# Side-chain chemistry in a minibinder against a phage head closure protein

How does a helical binder settle onto a surface where hydrophobic side chains lie among charged ones? Covering nonpolar groups is generally favorable, but taking water away from a charge is costly unless a partner replaces it. The strands and loops of our target, a phage head closure protein from Chloroflexota, pose this problem to a 71-residue minibinder. Every structure and binding outcome here comes from computation rather than experiment.

Target sequence: MKPIAAGDLNEQVTIQTATVTRGTANAEVVTWADVATVWAKVVERGGREPILADRPVMLVSYEVTIRAGVTVTHSDRLTWGDKTLAIDTVTPYRTQGTIVLRCMEVEI

Starting binder: GPEEDREFVQRSLDEIIAAQRAAGTLSMRQALSRLLVRINRHRAADPSSNGRRLIALLLELVRAAAREARQ

Backbone model:
């Protein structure tokens, strides 16, 4: 299998983590803080998702590949241009030195 | 299953909004961000949970909120 070439990582994404604080009347406030901006390969994937409460939904997924050496979990999110991406899965590929993130766009 | 996931997401959002209203800080964007955090905590606590379905339910709420903002 061919390793990913450095030139294939031609997009930039920013990894963000949530900080939750308590405000007035115990209302929690979420702030998304930037952790790192990294080079990435971003590939749009289309497809159907499972039926939700008897309604089919169409989701657009993004496969984001980054180099290993940065900490990221599915509790983080990404920004990519004007898009915000929730992370569904985080899959490390040690032989290739990469991490593949399957993401879905959210506007939050 | 699917019905339980829908109820979890809806109940969670209702609780968040109620707390925001009590605090006088109602914001749908903040409520949906807080819901994502709660979903992520739920996924971390229960590996058998259907994370993809939970995020899809959030996306439907995000899209509904966006449609209302444009009107």
């Amino acid at each position: 299998m061919k390793p990913i070439a450095a030139g294939d990582l031609n997009e930039q994404v920013t990894i963000q983590t949530a900080t939750v604080t308590r405000g007035t009347a115990n209302a929690e406030v979420v702030t998304w803080a930037d952790v790192a901006t990294v080079w990435a390969k971003v590939v749009e994937r289309g497809g159907r998702e499972p039926i939700l409460a008897d309604r089919p939904v169409m989701l657009v997924s993004y496969e984001v590949t980054i180099r290993a050496g940065v900490t990221v979990t599915h509790s983080d999110r990404l920004t990519w241009g004007d898009k915000t991406l929730a992370i569904d899965t985080v899959t490390p590929y040690r032989t290739q030195g990469t991490i593949v993130l399957r993401c879905m766009e959210v506007e939050i | 299953g699917p019905e339980e996931d829908r109820e979890f997401v809806q109940r969670s959002l209702d609780e968040i909004i109620a707390a925001q209203r009590a605090a006088g800080t109602l914001s749908m964007r903040q409520a949906l961000s807080r819901l994502l955090v709660r979903i992520n905590r739920h996924r971390a606590a229960d590996p058998s949970s259907n994370g993809r379905r939970l995020i899809a339910l959030l996306l439907e709420l995000v899209r509904a909120a966006a449609r209302e903002a444009r009107q």

Each mutant is compared with its parent, the best design so far. Mutations always refer to the binder.

## A22G and L36V

The predicted effect of A22G with L36V is to reduce binding. In the parent, A22 in helix 1 has no stable target contact, while L36 in helix 2 rests against target W32 and I108. The mutant cannot be placed reliably on the target. Valine may reach too little, or glycine may loosen its helix, but the pair does not separate these explanations.

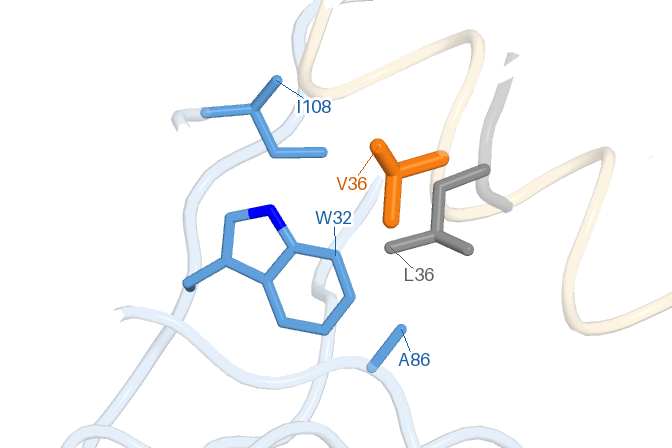
L36V is overlaid on the parent's pose near target W32, A86 and I108, with the old side chain gray, the new one orange and target residues blue. Only one of the repeated predictions is pictured each time, with dashes for its possible hydrogen bonds; the text counts only contacts that most of the models share.

## I55K

Computationally, the binder carrying I55K binds less favorably than the parent. I55 in helix 3 covers target A86 and M104, and with lysine there, no dependable binding geometry emerges. A likely reason is the cost of bringing a charge onto a nonpolar patch.

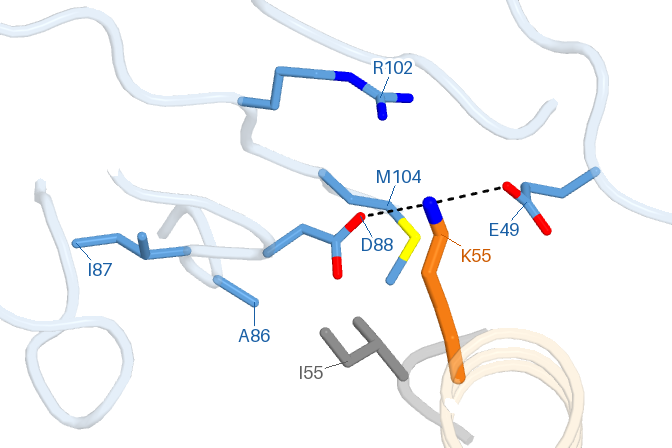
I55K is shown with nearby target residues, including A86, D88 and M104.

## R43A and R52F

If R43A and R52F are applied, binding is expected to go down. R43 in helix 2 lies against target H74, forms a salt bridge with target D88, and hydrogen bonds to the target backbone at I87 and D88. R52 in helix 3 pairs with target E49. Neither new side chain can make these polar interactions, which may explain why the mutant's placement is uncertain.

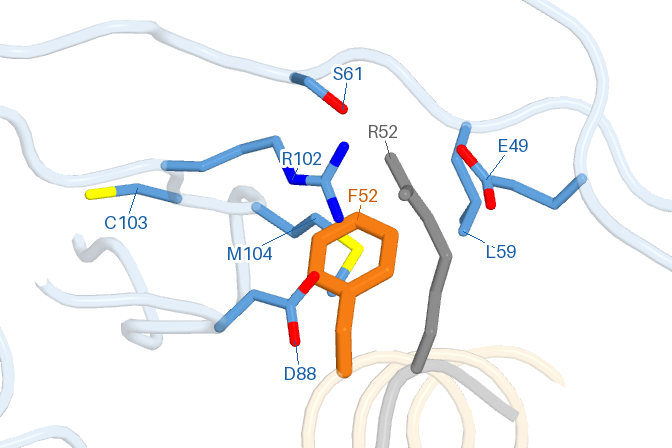
R52F is overlaid on the parent's pose near target E49, R102 and M104.

## L36F and R43T

Against the target, the L36F/R43T form is predicted to perform worse than the parent. No trustworthy complex emerges. Phenylalanine may crowd the space leucine occupies beside target W32 and I108, while threonine lacks the length and charge with which R43 engages target D88. Either mutation could be responsible.

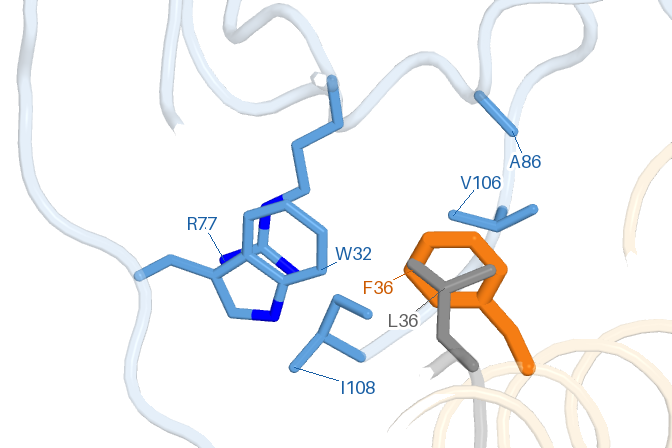
L36F is shown near target W32, A86 and I108.

## L32R

The L32R mutant is predicted to bind the target far better. Leucine at this helix 2 position touches target I108, whereas arginine lies along target E107 and forms a salt bridge with it. A long, positive side chain plausibly suits this acidic end of the target chain. Among other adjustments, binder S33 gains a hydrogen bond to target W32, and binder L36 leaves target I108. This mutant becomes the parent.

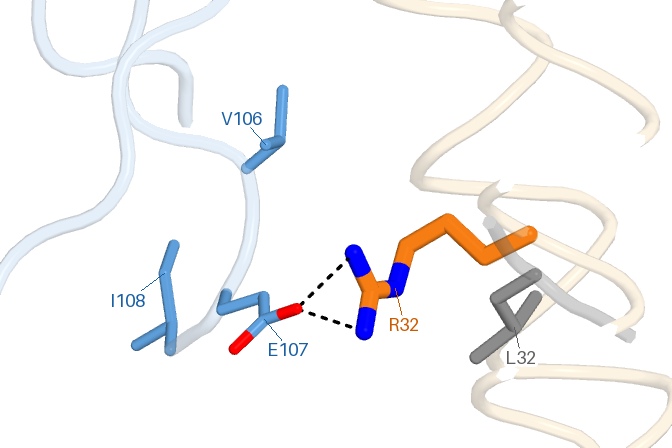
L32R is shown beside target V106, E107 and I108.

## N40H and R43L

The binder bearing N40H and R43L is modelled as engaging the target far less tightly than the parent does. N40 in helix 2 hydrogen bonds with target H74 and touches target S75, one turn from where R43 holds target D88. The mutant has no well-defined placement. Disturbing neighboring polar contacts probably undermines this region, although the share due to N40H is unknown.

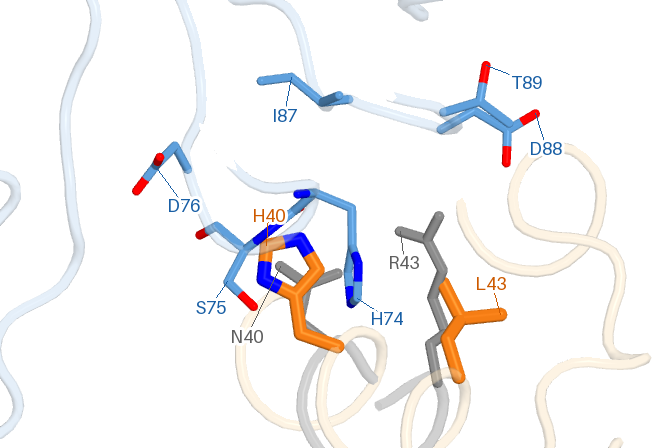
N40H and R43L are overlaid on the parent's pose near target H74, S75, I87 and D88.

## S33D and R52K

What S33D with R52K does to predicted binding is improve it. In helix 2, D33 keeps serine's contacts with target V30 and W32, including the hydrogen bond to W32, and adds a salt bridge to target R77. K52 retains contact with target L59 and M104, reaches target I51, and pairs with target E49. Better charge matching may explain the gain, though neither mutation is tested alone. Both are carried forward.

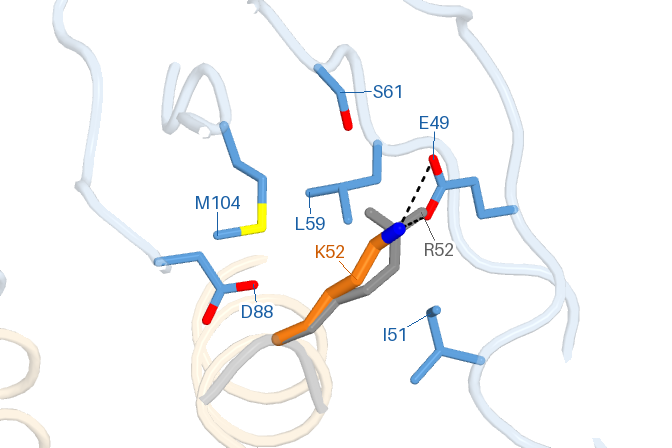
R52K is shown among target E49, I51, L59 and M104.

## R43N

In the computed comparison, the binder carrying R43N binds less favorably than the parent. Asparagine makes no lasting target contact, giving up arginine's salt bridge to target D88, its hydrogen bonds to the target backbone, and its contact with target H74. Binder I55 also loses target A86. This mutant isolates position 43 and suggests that polarity without arginine's reach and charge is insufficient.

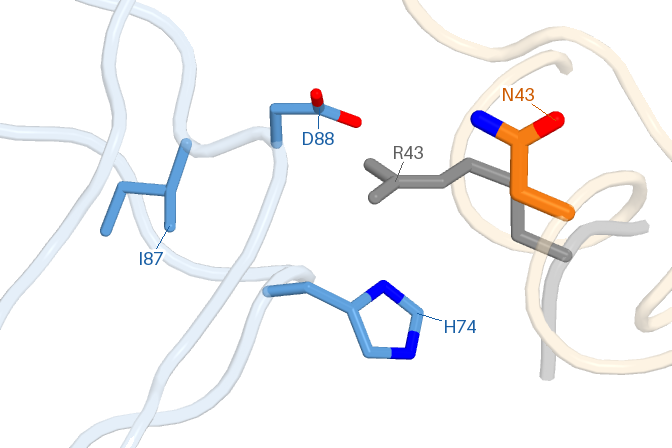
R43N is shown near target H74, I87 and D88.

## R32H

If R32H is introduced, predicted binding falls. In this parent, R32 no longer pairs with target E107, but hydrogen bonds to the backbone of target V106 and leans on target V106 and I108. Histidine keeps the packing and loses the hydrogen bond. Arginine's value here may therefore lie in reaching the backbone, despite the nearby positive charge of target R77.

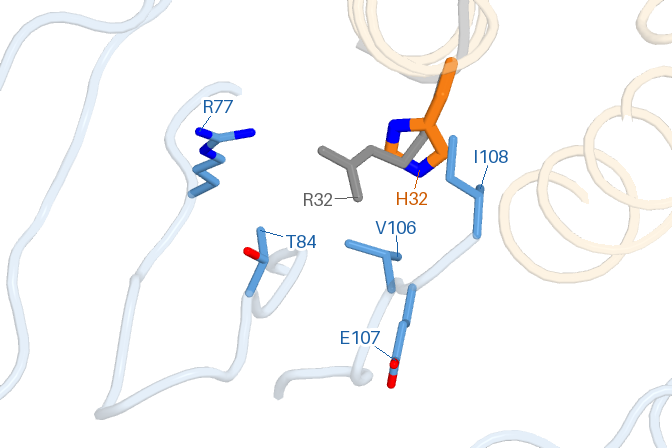
R32H is shown near target R77, V106 and I108.

## R34V and L59V

Against the target, the R34V/L59V form is expected to outperform the parent. In helix 2, V34 still touches target E28 and V30 but gives up arginine's salt bridge to E28, which binder R38 and R41 now engage instead. In helix 3, V59 keeps target V106 and adds contact with the target's own L59. Compact side chains may let the helices seat better while neighbors satisfy the charge. Both mutations enter the parent.

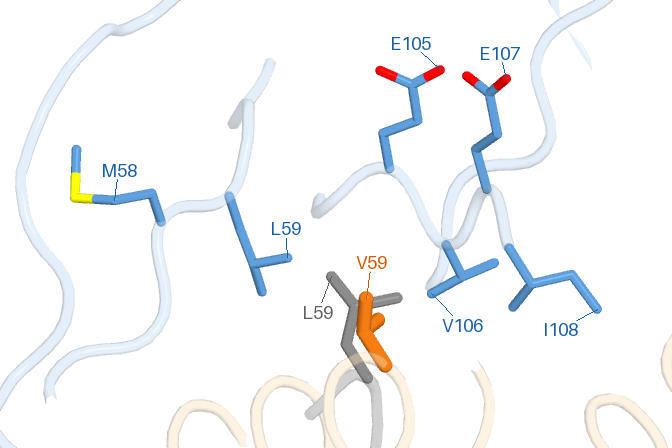
Binder L59V is shown near target M58, L59 and V106.

## A22K and V62E

The A22K/V62E mutant binds the target far worse in the prediction. K22 makes fuller contact with target A25 than alanine does. In helix 3, V62 rests on target I108, whereas E62 lies against target E107, and binder R32 and R63 lose their hydrogen bonds to the nearby target backbone. Repulsion between the glutamates is a plausible cause, but A22K may contribute.

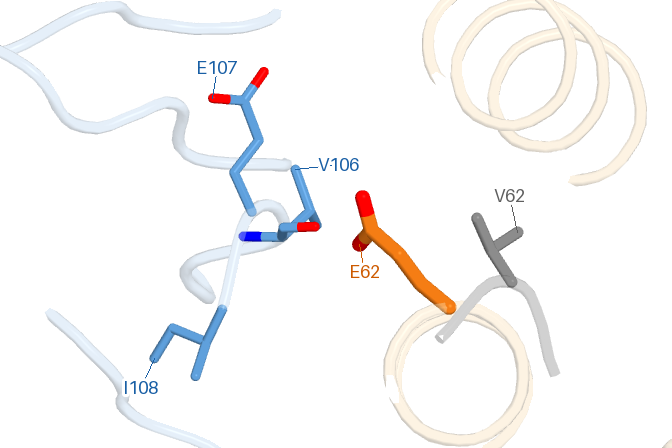
V62E is shown beside target V106, E107 and I108.

## A23Q

The binder bearing A23Q is predicted to engage the target less tightly than the parent does. A23 in helix 1 sits against target T24, yet the larger glutamine only grazes target T24 and A27. Although contacts appear elsewhere, binder A19 loses target A27, and binder Q30 and V34 lose interactions with target V30. The added bulk may shift the binder away from these strands.

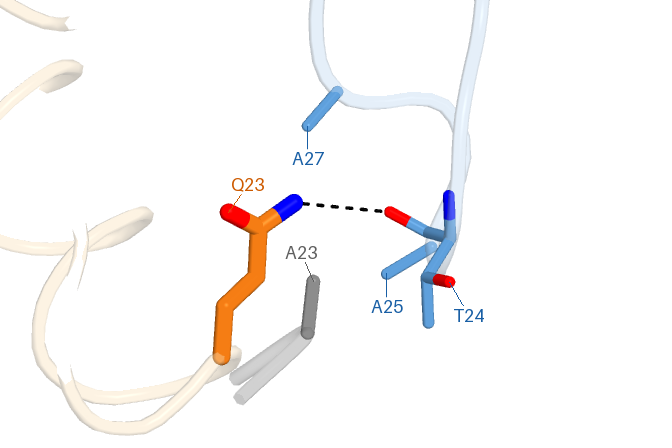
A23Q is shown near target T24, A25 and A27.

## A56K

What A56K does to computed binding is essentially nothing. A56 in helix 3 touches target E49, while lysine forms a salt bridge with that residue and reaches target L59 and M104. The costs of dehydrating and ordering a flexible lysine may offset these contacts. The parent keeps alanine.

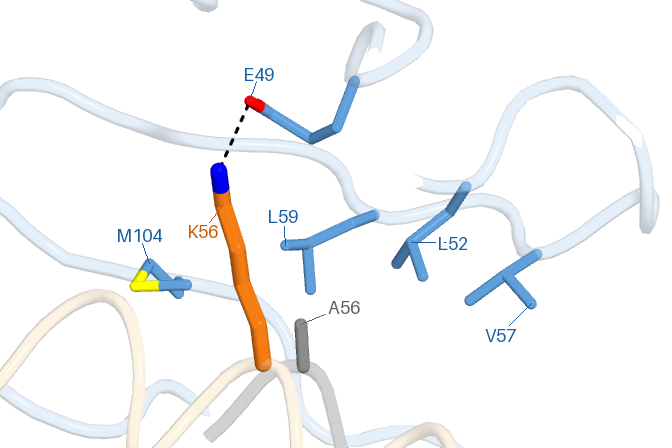
A56K is shown near target E49, L59 and M104.

## D33Y and R43Q

Computationally, the binder carrying D33Y and R43Q binds far less favorably than the parent. Its position on the target is unresolved. Both replacements are neutral, so D33's salt bridge to target R77 and R43's to target D88 cannot survive. Their loss probably matters, and tyrosine may also fit poorly beside target V30 and W32.

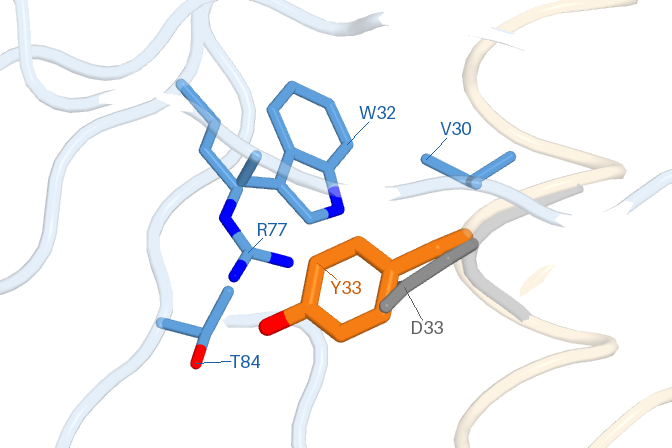
D33Y is overlaid on the parent's pose near target V30, W32 and R77.

## R43F and V59L

If R43F and V59L are applied, binding is expected to drop sharply. F43 finds no consistent partner in place of arginine's network around target D88. Binder L59 keeps target V106 but loses target L59, and binder L36 and I55 lose target W32 and A86, respectively. The R43N result points to the missing arginine as one cause, though the return to leucine may add to it.

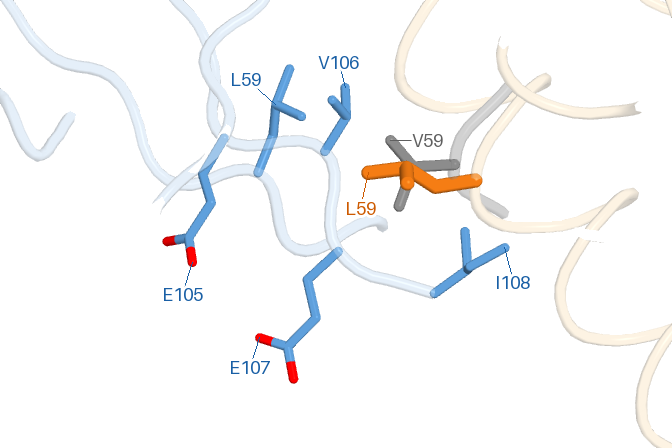
Binder V59L is shown near target L59 and V106.

## K52A and E60A

Against the target, the K52A/E60A form is predicted to perform on a par with the parent. A52 gives up lysine's contacts with target E49 and M104, but its backbone still hydrogen bonds to target D88. Further along helix 3, A60 only brushes target V57, which glutamate rests against. Binder N40 gains a hydrogen bond to the backbone of target H74. Both long side chains appear dispensable, unless opposing effects cancel. The parent is retained.

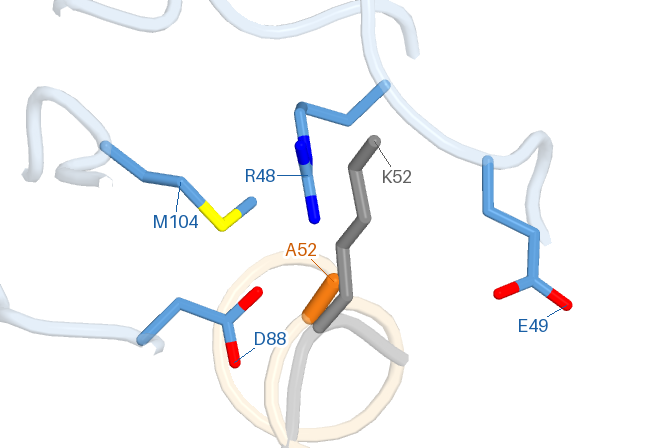
K52A is shown near target E49, D88 and M104.

## What this target wants from a binder

The best design carries L32R, S33D, R34V, R52K and L59V. It is predicted to bind far better than the starting binder, and its interface is modelled with confidence.

Final binder: GPEEDREFVQRSLDEIIAAQRAAGTLSMRQARDVLLVRINRHRAADPSSNGKRLIALLVELVRAAAREARQ

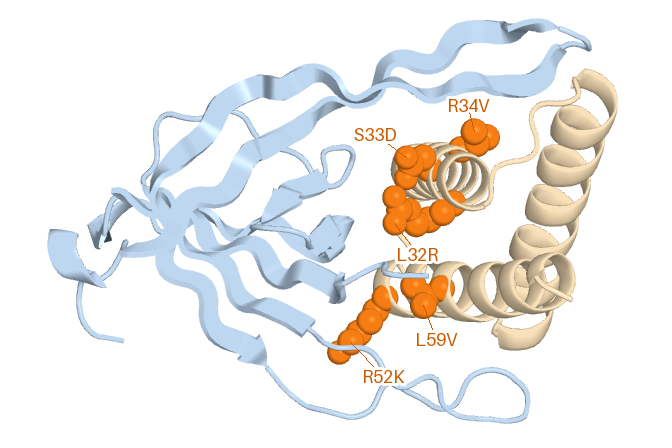
The final complex shows the target in pale blue and the binder in pale orange, with side chains that differ from the start as orange spheres.

The predictions favor arginine at binder positions 32 and 43, where it can hydrogen bond to the target backbone and, at 43, also pair with target D88. Single mutations support both, along with nonpolar I55 over target A86 and M104 and small A23 against target T24.

With less certainty, because the evidence comes from paired mutations, the predictions favor binder D33 opposite target R77, compact valines at binder positions 34, 59 and 62, and binder L36 against target W32. Binder positions 52, 56 and 60 appear more tolerant, so an added contact need not improve predicted binding.

The predictions argue against replacing either key arginine, placing lysine at position 55 or enlarging position 23, and more tentatively against an acid at position 62 beside target E107.